# Fitting a nanobody to a helix and a strand edge

The site on this nucleotidyltransferase domain-containing protein from Lachnospiraceae poses a mixed chemical problem. A helix displays hydrophobic side chains among charged ones, while a neighboring strand offers backbone hydrogen bonds between arginines. A binder has to cover the greasy surface without stranding the polar groups. All structures and outcomes here are unverified predictions from a structural model.

Target: MTAQVSKIVENDFRKRLERVLYLIESYGIRYSEIGVFGSYARNDYVAASDIDLCIITDYRPGLKVSGSLREDAEELNVDIVWITPDSFQNSDSRFMTNIRKDYRRVA

Starting nanobody: QVQLVESGGGLVQPGRSLRLSCAASGYISSLLIMAWYRQAPGKQRELVASISGNGNTNYADSVKGRFTISRDNGKNTVYLQMNSLKPEDTAVYYCNVGEFLYWGQGTQVTVSS

Here is the predicted structure of the unmutated complex.
């Protein structure tokens, strides 16, 4: 039973991630990379954990599109962070350093 | 639940070619990175080749010029064309999608005289 519950949580993570990737594609988002960070990247999440997703792009869409994507993602418990490639590679901020530390590219 | 199924492995003589295929049994996003890893006995698993949803490829130095990764998003399938095979290419080859999201069971490739 415990192994089955863990697999259910893992499958839920995959379904939520696949669904937000579908939305990103449907909104026509241009990107360099998409990755996961935080608890799901470290494999220390629980069932209630949000998926932390970063979209690395120079082509962040306007507020209407990014707001709609954010709202759809919130229903999936996915938190989206927009990052430029230059910032991802070169920023020394604690925020960016923490993201790079955990980052696992999925797309 | 999605499963990745590899095929195309086998026993071949040095200098020959093999083509590996990996198909997903259900929906996966065409945005996901697809990759081949390999693991020889007693060694760590290593990346052989990867291909992004945009078609950008990456190869291990040991296989550059000999191996070609490709994908068919309409079939949710990734391929590895392996030319000029050497005994050191002997390994179990694993299909991978989305870095850590989906793994296949592996297919054996053995290159031996």
């Amino acid at each position: 039973m415990t192994a089955q519950v863990s697999k259910i949580v893992e499958n839920d993570f995959r379904k939520r991630l696949e669904r937000v990737l579908y939305l990103i594609e449907s909104y026509g988002i241009r990107y360099s990379e998409i990755g996961v960070f935080g608890s799901y990247a470290r494999n220390d999440y629980v069932a209630a954990s949000d998926i932390d997703l970063c979209i690395i792009t120079d082509y962040r869409p306007g507020l209407k599109v990014s707001g709609s994507l954010r709202e759809d993602a919130e229903e999936l418990n996915v938190d989206i962070v927009w990052i430029t490639p230059d910032s991802f590679q070169n920023s020394d901020s604690r925020f960016m350093t923490n993201i790079r530390k955990d980052y696992r590219r999925v797309a | 639940q999605v499963q990745l199924v590899e095929s195309g492995g086998g026993l071949v003589q040095p200098g020959r070619s093999l083509r590996l295929s990996c198909a997903a049994s259900g929906y996966i996003s065409s945005l996901l990175i697809m990759a081949w890893y390999r693991q020889a006995p007693g060694k760590q698993r290593e990346l052989v080749a990867s291909i992004s949803g945009n078609g950008n490829t990456n190869y291990a130095d040991s296989v550059k010029g000999r191996f070609t990764i490709s994908r068919d998003n309409g079939k949710n399938t990734v391929y590895l064309q392996m030319n000029s095979l050497k005994p050191e290419d002997t390994a179990v080859y694993y299909c991978n999608v989305g870095e850590f999201l989906y793994w296949g069971q592996g297919t054996q490739v053995t290159v031996s005289s």

Numbering is sequential along each chain, with no antibody scheme applied. Initially, the nanobody's CDR1 lies against target Glu18, Leu21 and Glu25, and its Ile33 pairs backbone to backbone with target Val106. CDR3 reaches target Phe13, Arg14, Leu17 and Arg104. Each mutant is built on the template, meaning the best design so far, and compared with it.

## CDR1 and CDR3 around the helix

Ser29Lys + Gly98Trp makes the modelled interaction much weaker. In the template, CDR1's Ser29 hydrogen-bonds through its backbone to target Glu18 and rests on Leu21, while CDR3's Gly98 grazes target Arg105 and Val106. The mutant has no reliable pose. An indole may not fit beside the strand, though lysine could also be responsible.

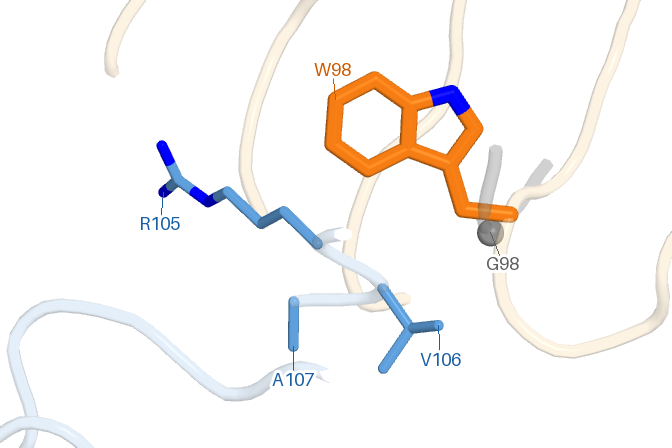
Gly98Trp overlaid near target Arg105, Val106 and Ala107, with the old residue gray, the new one orange and target residues blue. Each close-up shows one of several predicted models, with close polar atoms joined by dashes; some don't hold up in repeat predictions, and the text doesn't count them.

With Ser29Lys + Leu31Phe, the modelled interaction is again far weaker. CDR1's Leu31 had packed against the target's Leu21, Glu25 and Tyr31, and no dependable placement remains. Lysine is common to both mutants, which makes it a suspect, but each also carries a bulky new ring.

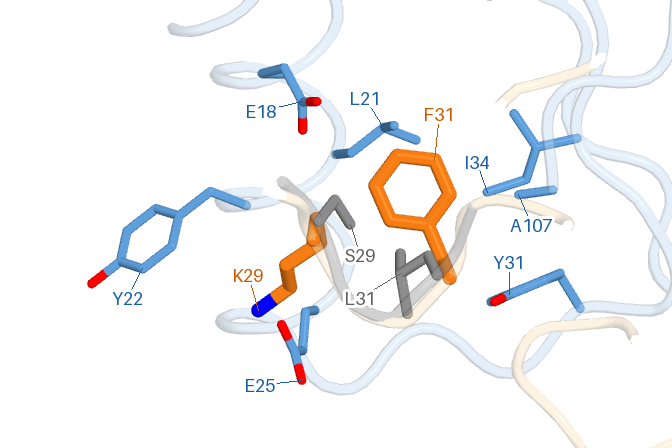
Ser29Lys and Leu31Phe overlaid near target Glu18, Leu21, Glu25 and Tyr31.

Leu32Pro + Tyr102Glu weakens the modelled interaction sharply. CDR1's Leu32 had spanned target Leu21 and Val106, while CDR3's Tyr102 lay on Arg14 and hydrogen-bonded to Glu18. The nanobody shifts, and neither replacement keeps a steady contact. Proline may distort the loop, and glutamate would bring like charge toward target Glu18.

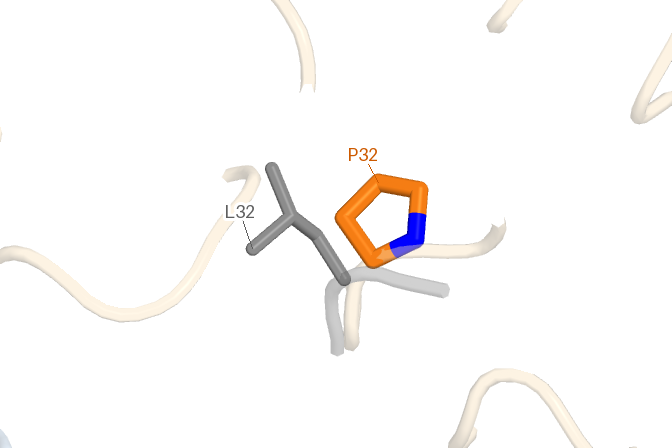
Leu32Pro in an overlay, with no target residue near enough to be drawn.

Leu31Ile + Tyr102Asn also gives a much weaker modelled interaction, and the pose becomes uncertain. Isoleucine preserves the hydrophobic character facing target Leu21, whereas asparagine probably cannot both cover target Arg14 and reach Glu18 as tyrosine does.

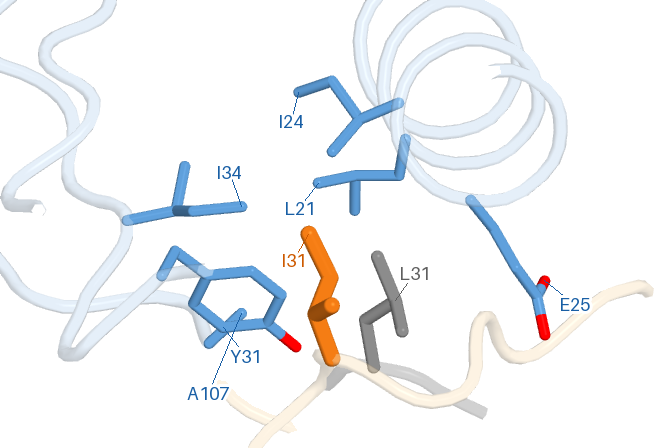
Leu31Ile overlaid near target Leu21, Ile24, Glu25 and Tyr31.

For Tyr27Trp + Leu32Arg, both in CDR1, the modelled interaction weakens greatly. The nanobody docks differently, with position 27 leaving target Glu18 for Arg105 and Val106. Arg32 still touches target Leu21, and forms a salt bridge with Glu18 and a hydrogen bond to the Val106 backbone. Those attractive contacts apparently cannot repay the loss of the original arrangement.

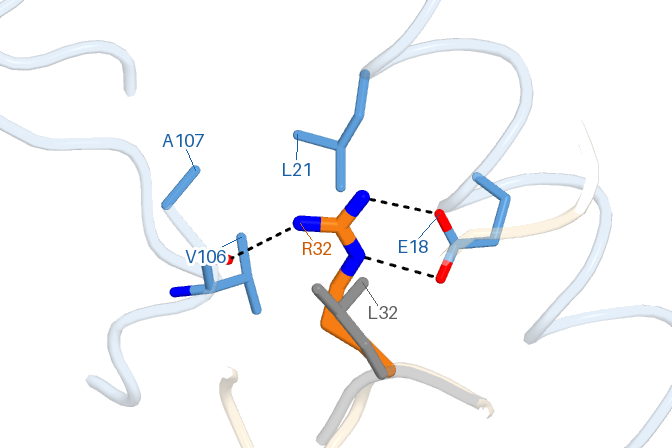
Leu32Arg in an overlay with target Glu18, Leu21 and Val106.

Leu31Ile + Asn58Glu strengthens the modelled interaction and becomes the template. Ile31 keeps target Leu21 and Tyr31 and trades Glu25 for Ala107, while the nanobody's Ser30 gains a hydrogen bond to Glu25. In CDR3, Phe100 and Leu101 leave target Phe13, and Phe100 picks up Val36 and Tyr40. Position 58, in CDR2, has no steady contact before or after, so a better fit at 31 is plausible but unproven. Since Ile31 is acceptable here, Tyr102Asn probably caused the earlier loss.

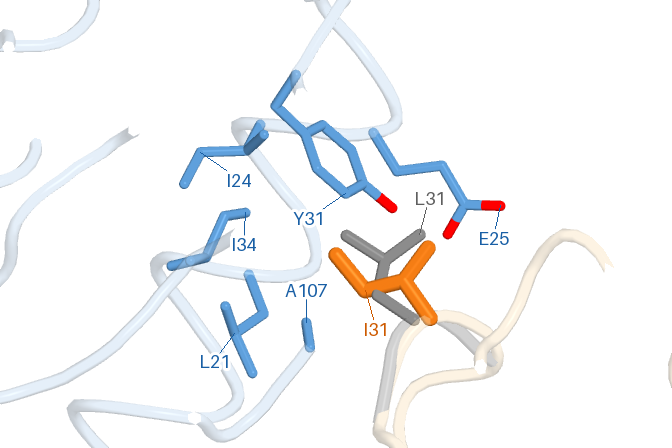
Leu31Ile beside target Leu21, Glu25, Tyr31 and Ala107.

## The strand edge and its surroundings

Ile33Ala + Leu101Gln leaves the modelled interaction far weaker. CDR1's Ile33 had packed on target Arg105 and Val106 and paired with the strand, while CDR3's Leu101 lay on Leu17 with a backbone hydrogen bond to Arg14. In the altered pose, Ala33 meets target Arg14 and Glu18, and Gln101 only brushes Leu21 and Glu25. Alanine could in principle keep the backbone pairing, so hydrophobic packing at one or both positions probably holds it in register.

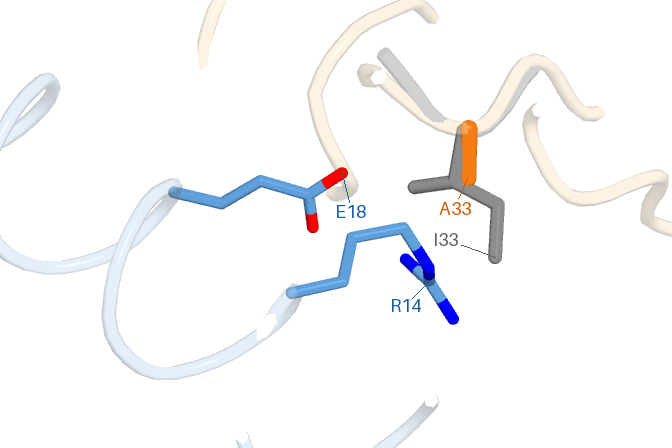
Ile33Ala in an overlay with target Arg14 and Glu18.

The modelled interaction becomes much weaker with Ile31Val + Gly98Arg, and no convincing pose emerges. Valine offers one carbon less to target Leu21, Tyr31 and Ala107. Arginine looks the greater disturbance, putting bulk and positive charge near target Arg105.

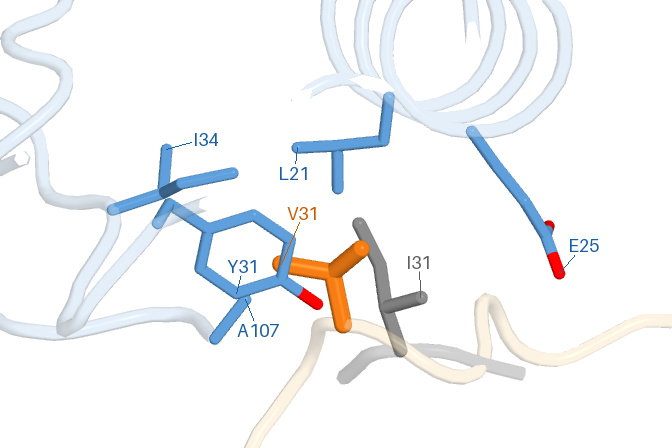
Ile31Val overlaid near target Leu21, Tyr31 and Ala107.

Leu32Phe + Asn54Leu yields a stronger modelled interaction, and both changes carry forward. Phe32 gives up target Val106 and lies along Glu18, Leu21 and Tyr22. In CDR2, where Asn54 had no steady contact, leucine reaches the target's Tyr31 and Ser32. The nanobody's Tyr27 and Ser29 settle on target Tyr22, and Ser29 leaves Glu18 and Leu21 to take over the Glu25 hydrogen bond from Ser30. Both changes add nonpolar contact with a target tyrosine, so either could explain the gain.

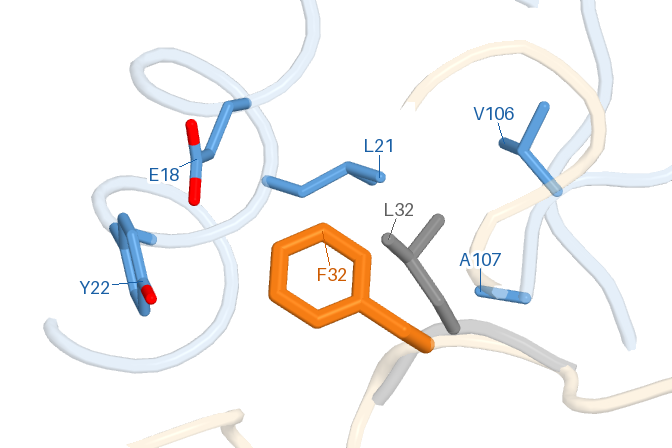
Leu32Phe beside target Glu18, Leu21, Tyr22 and Val106.

Under Ile31Leu + Glu99Ile, the modelled interaction is much weaker. Ile31 by now touches target Leu21, Ile24, Glu25 and Tyr31, and leucine keeps only Leu21 and Glu25. CDR3's Ile99 still leans on target Arg104 but cannot form glutamate's salt bridge. The nanobody also loses the Ser29 hydrogen bond and Phe32's contact with target Tyr22, suggesting a looser fit along the helix.

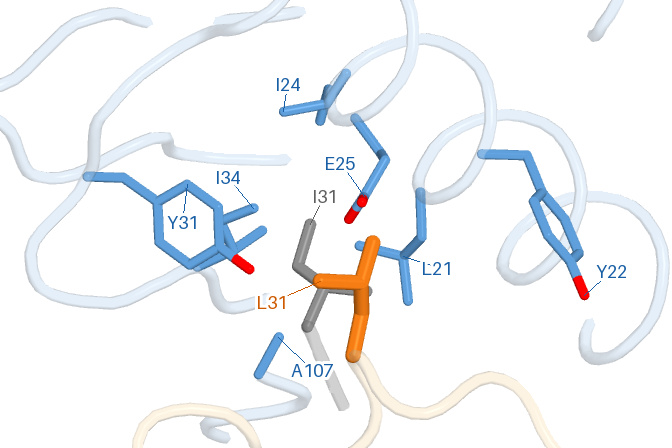
Ile31Leu beside target Leu21, Ile24, Glu25 and Tyr31.

## The rim and the hydrophobic patch

Ile28Ala + Ser29Gly produces a far weaker modelled interaction, without a trustworthy pose. Ser29 had packed on target Tyr22 and hydrogen-bonded to Glu25. Its CDR1 neighbor Ile28 hardly touched Tyr22, so any role it has may lie in supporting the loop.

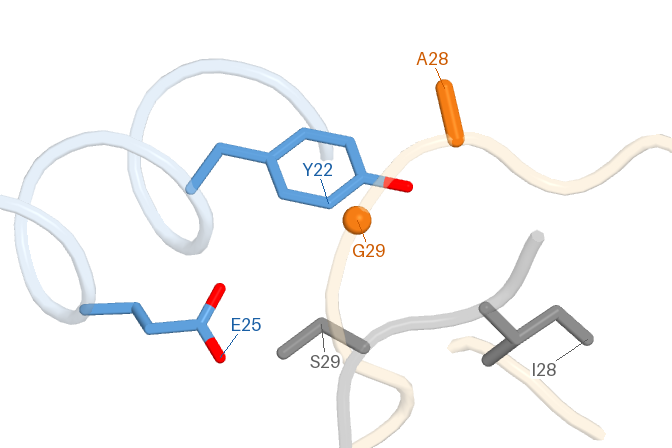
Ile28Ala and Ser29Gly overlaid near target Tyr22 and Glu25.

With Ser52Ile + Gly98His, the modelled interaction weakens severely and the placement is again uncertain. CDR2's Ser52 only skimmed target Arg105, as Gly98 did Leu17 and Val106. Tryptophan, arginine and histidine at 98 have now all accompanied this result, suggesting little room there, although none was tested alone.

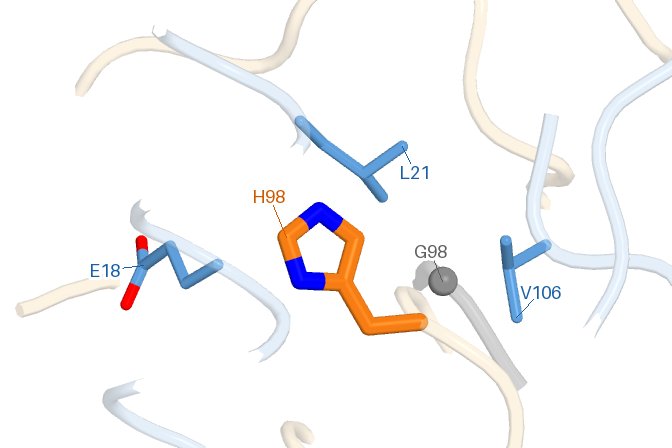
Gly98His overlaid near target Glu18, Leu21 and Val106.

Tyr27His + Ser30Tyr leaves the modelled interaction about the same, and the template stays. Histidine touches target Tyr22 more lightly than tyrosine did, and position 30 just grazes Glu25 with either side chain. This rim of CDR1 seems to tolerate some variation.

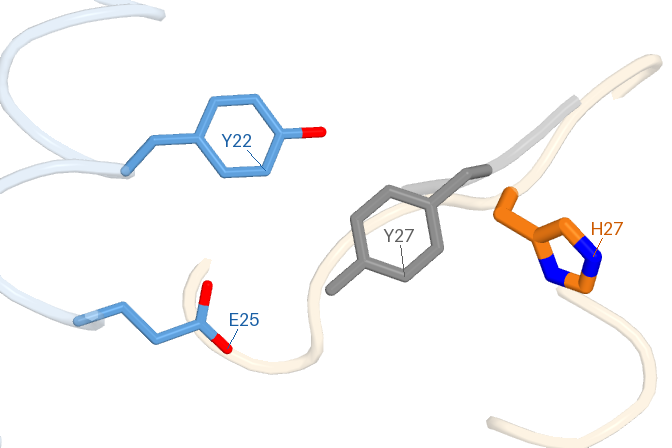
Tyr27His beside target Tyr22 and Glu25.

Phe32Tyr + Phe100Ile makes for a much weaker modelled interaction. Tyr32 retains target Leu21 but loses Glu18 and Tyr22, and the nanobody's Tyr27 and Ser29 also leave Tyr22. In CDR3, Ile100 keeps target Leu17, Val36, Arg104 and Val106, exchanging Phe13 for Tyr40. The added hydroxyl may unsettle CDR1, or isoleucine may fill the patch less well than a ring. A new hydrogen bond from Glu99 to the target Arg105 backbone does not compensate.

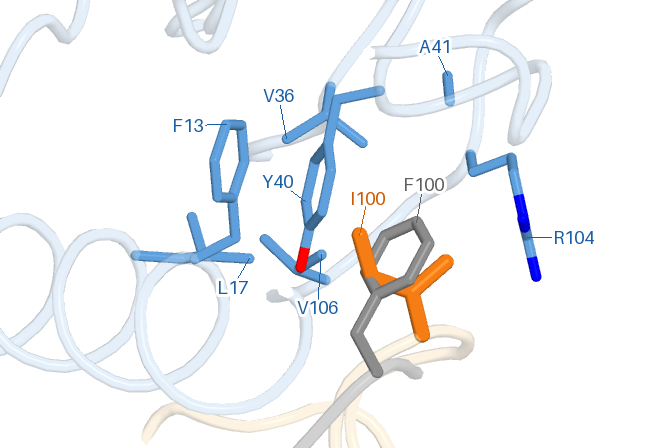
Phe100Ile among target Phe13, Leu17, Val36, Tyr40 and Val106.

A far weaker modelled interaction follows Tyr27Asn + Phe100His, with no well-defined pose. Asparagine removes the ring that lay on target Tyr22, and histidine brings polar nitrogens toward target Phe13, Leu17 and Val36. Given the earlier tolerance at 27, position 100 seems the likelier cause.

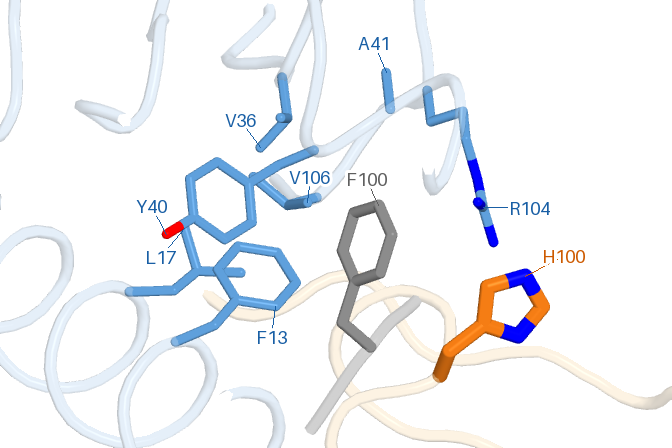
Phe100His overlaid near target Phe13, Leu17, Val36 and Val106.

Ser29Gly + Glu99Gly makes the modelled interaction stronger and is kept. Gly29 gives up serine's packing on target Tyr22 and its hydrogen bond to Glu25, but the nanobody's Tyr27 and Ser30 now bond to that glutamate. Gly99 abandons the salt bridge with target Arg104 and merely brushes Arg105 and Val106. The glycines may let the loops settle more comfortably. In hindsight, Ile28Ala looks responsible for Gly29's earlier showing, and the missing salt bridge alone is unlikely to explain the Glu99Ile mutant.

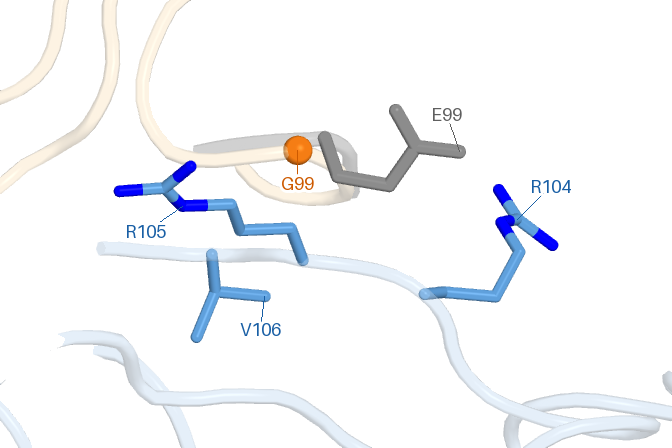
Glu99Gly beside target Arg104, Arg105 and Val106.

## The assembled interface

The best design carries Ser29Gly + Leu31Ile + Leu32Phe + Asn54Leu + Asn58Glu + Glu99Gly. Its modelled interaction is much stronger than the starting nanobody's, and its interface is predicted with confidence.

Final nanobody: QVQLVESGGGLVQPGRSLRLSCAASGYIGSIFIMAWYRQAPGKQRELVASISGLGNTEYADSVKGRFTISRDNGKNTVYLQMNSLKPEDTAVYYCNVGGFLYWGQGTQVTVSS

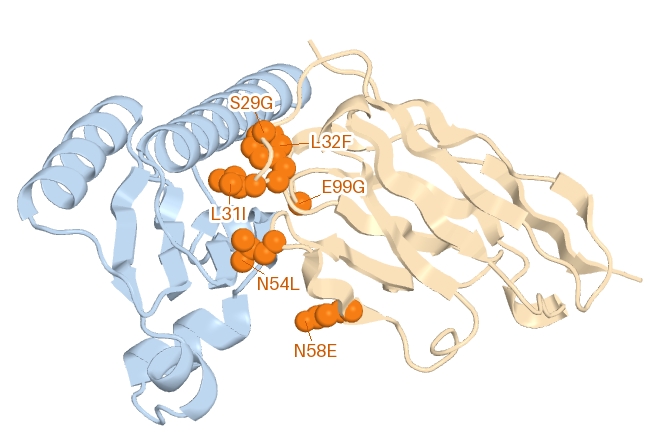
The whole final complex, with the target pale blue, the nanobody pale orange and side chains that differ from the start as orange spheres.

The predictions favor a hydrophobic core in CDR1: Ile31 against target Leu21, Ile24 and Tyr31, Phe32 along the helix to Tyr22, and Ile33 on the strand, paired with Val106. CDR2's Leu54 extends the cover over target Tyr31. In CDR3, they favor a nonpolar ring at 100 over target Phe13, Leu17 and Val36, leucine at 101 against Leu17, and tyrosine at 102 bonding to Glu18.

At the rim, neutral hydrogen-bond donors at 27 and 30 suit target Glu25, glycine suits 29 and 99, and the salt bridge to target Arg104 appears dispensable. Because changes came in pairs, the cautions are inferences: avoid bulk at 98, lysine at 29, proline or polar groups at 32, trimming Ile28 or Ile33, and smaller or more polar replacements at 100 through 102.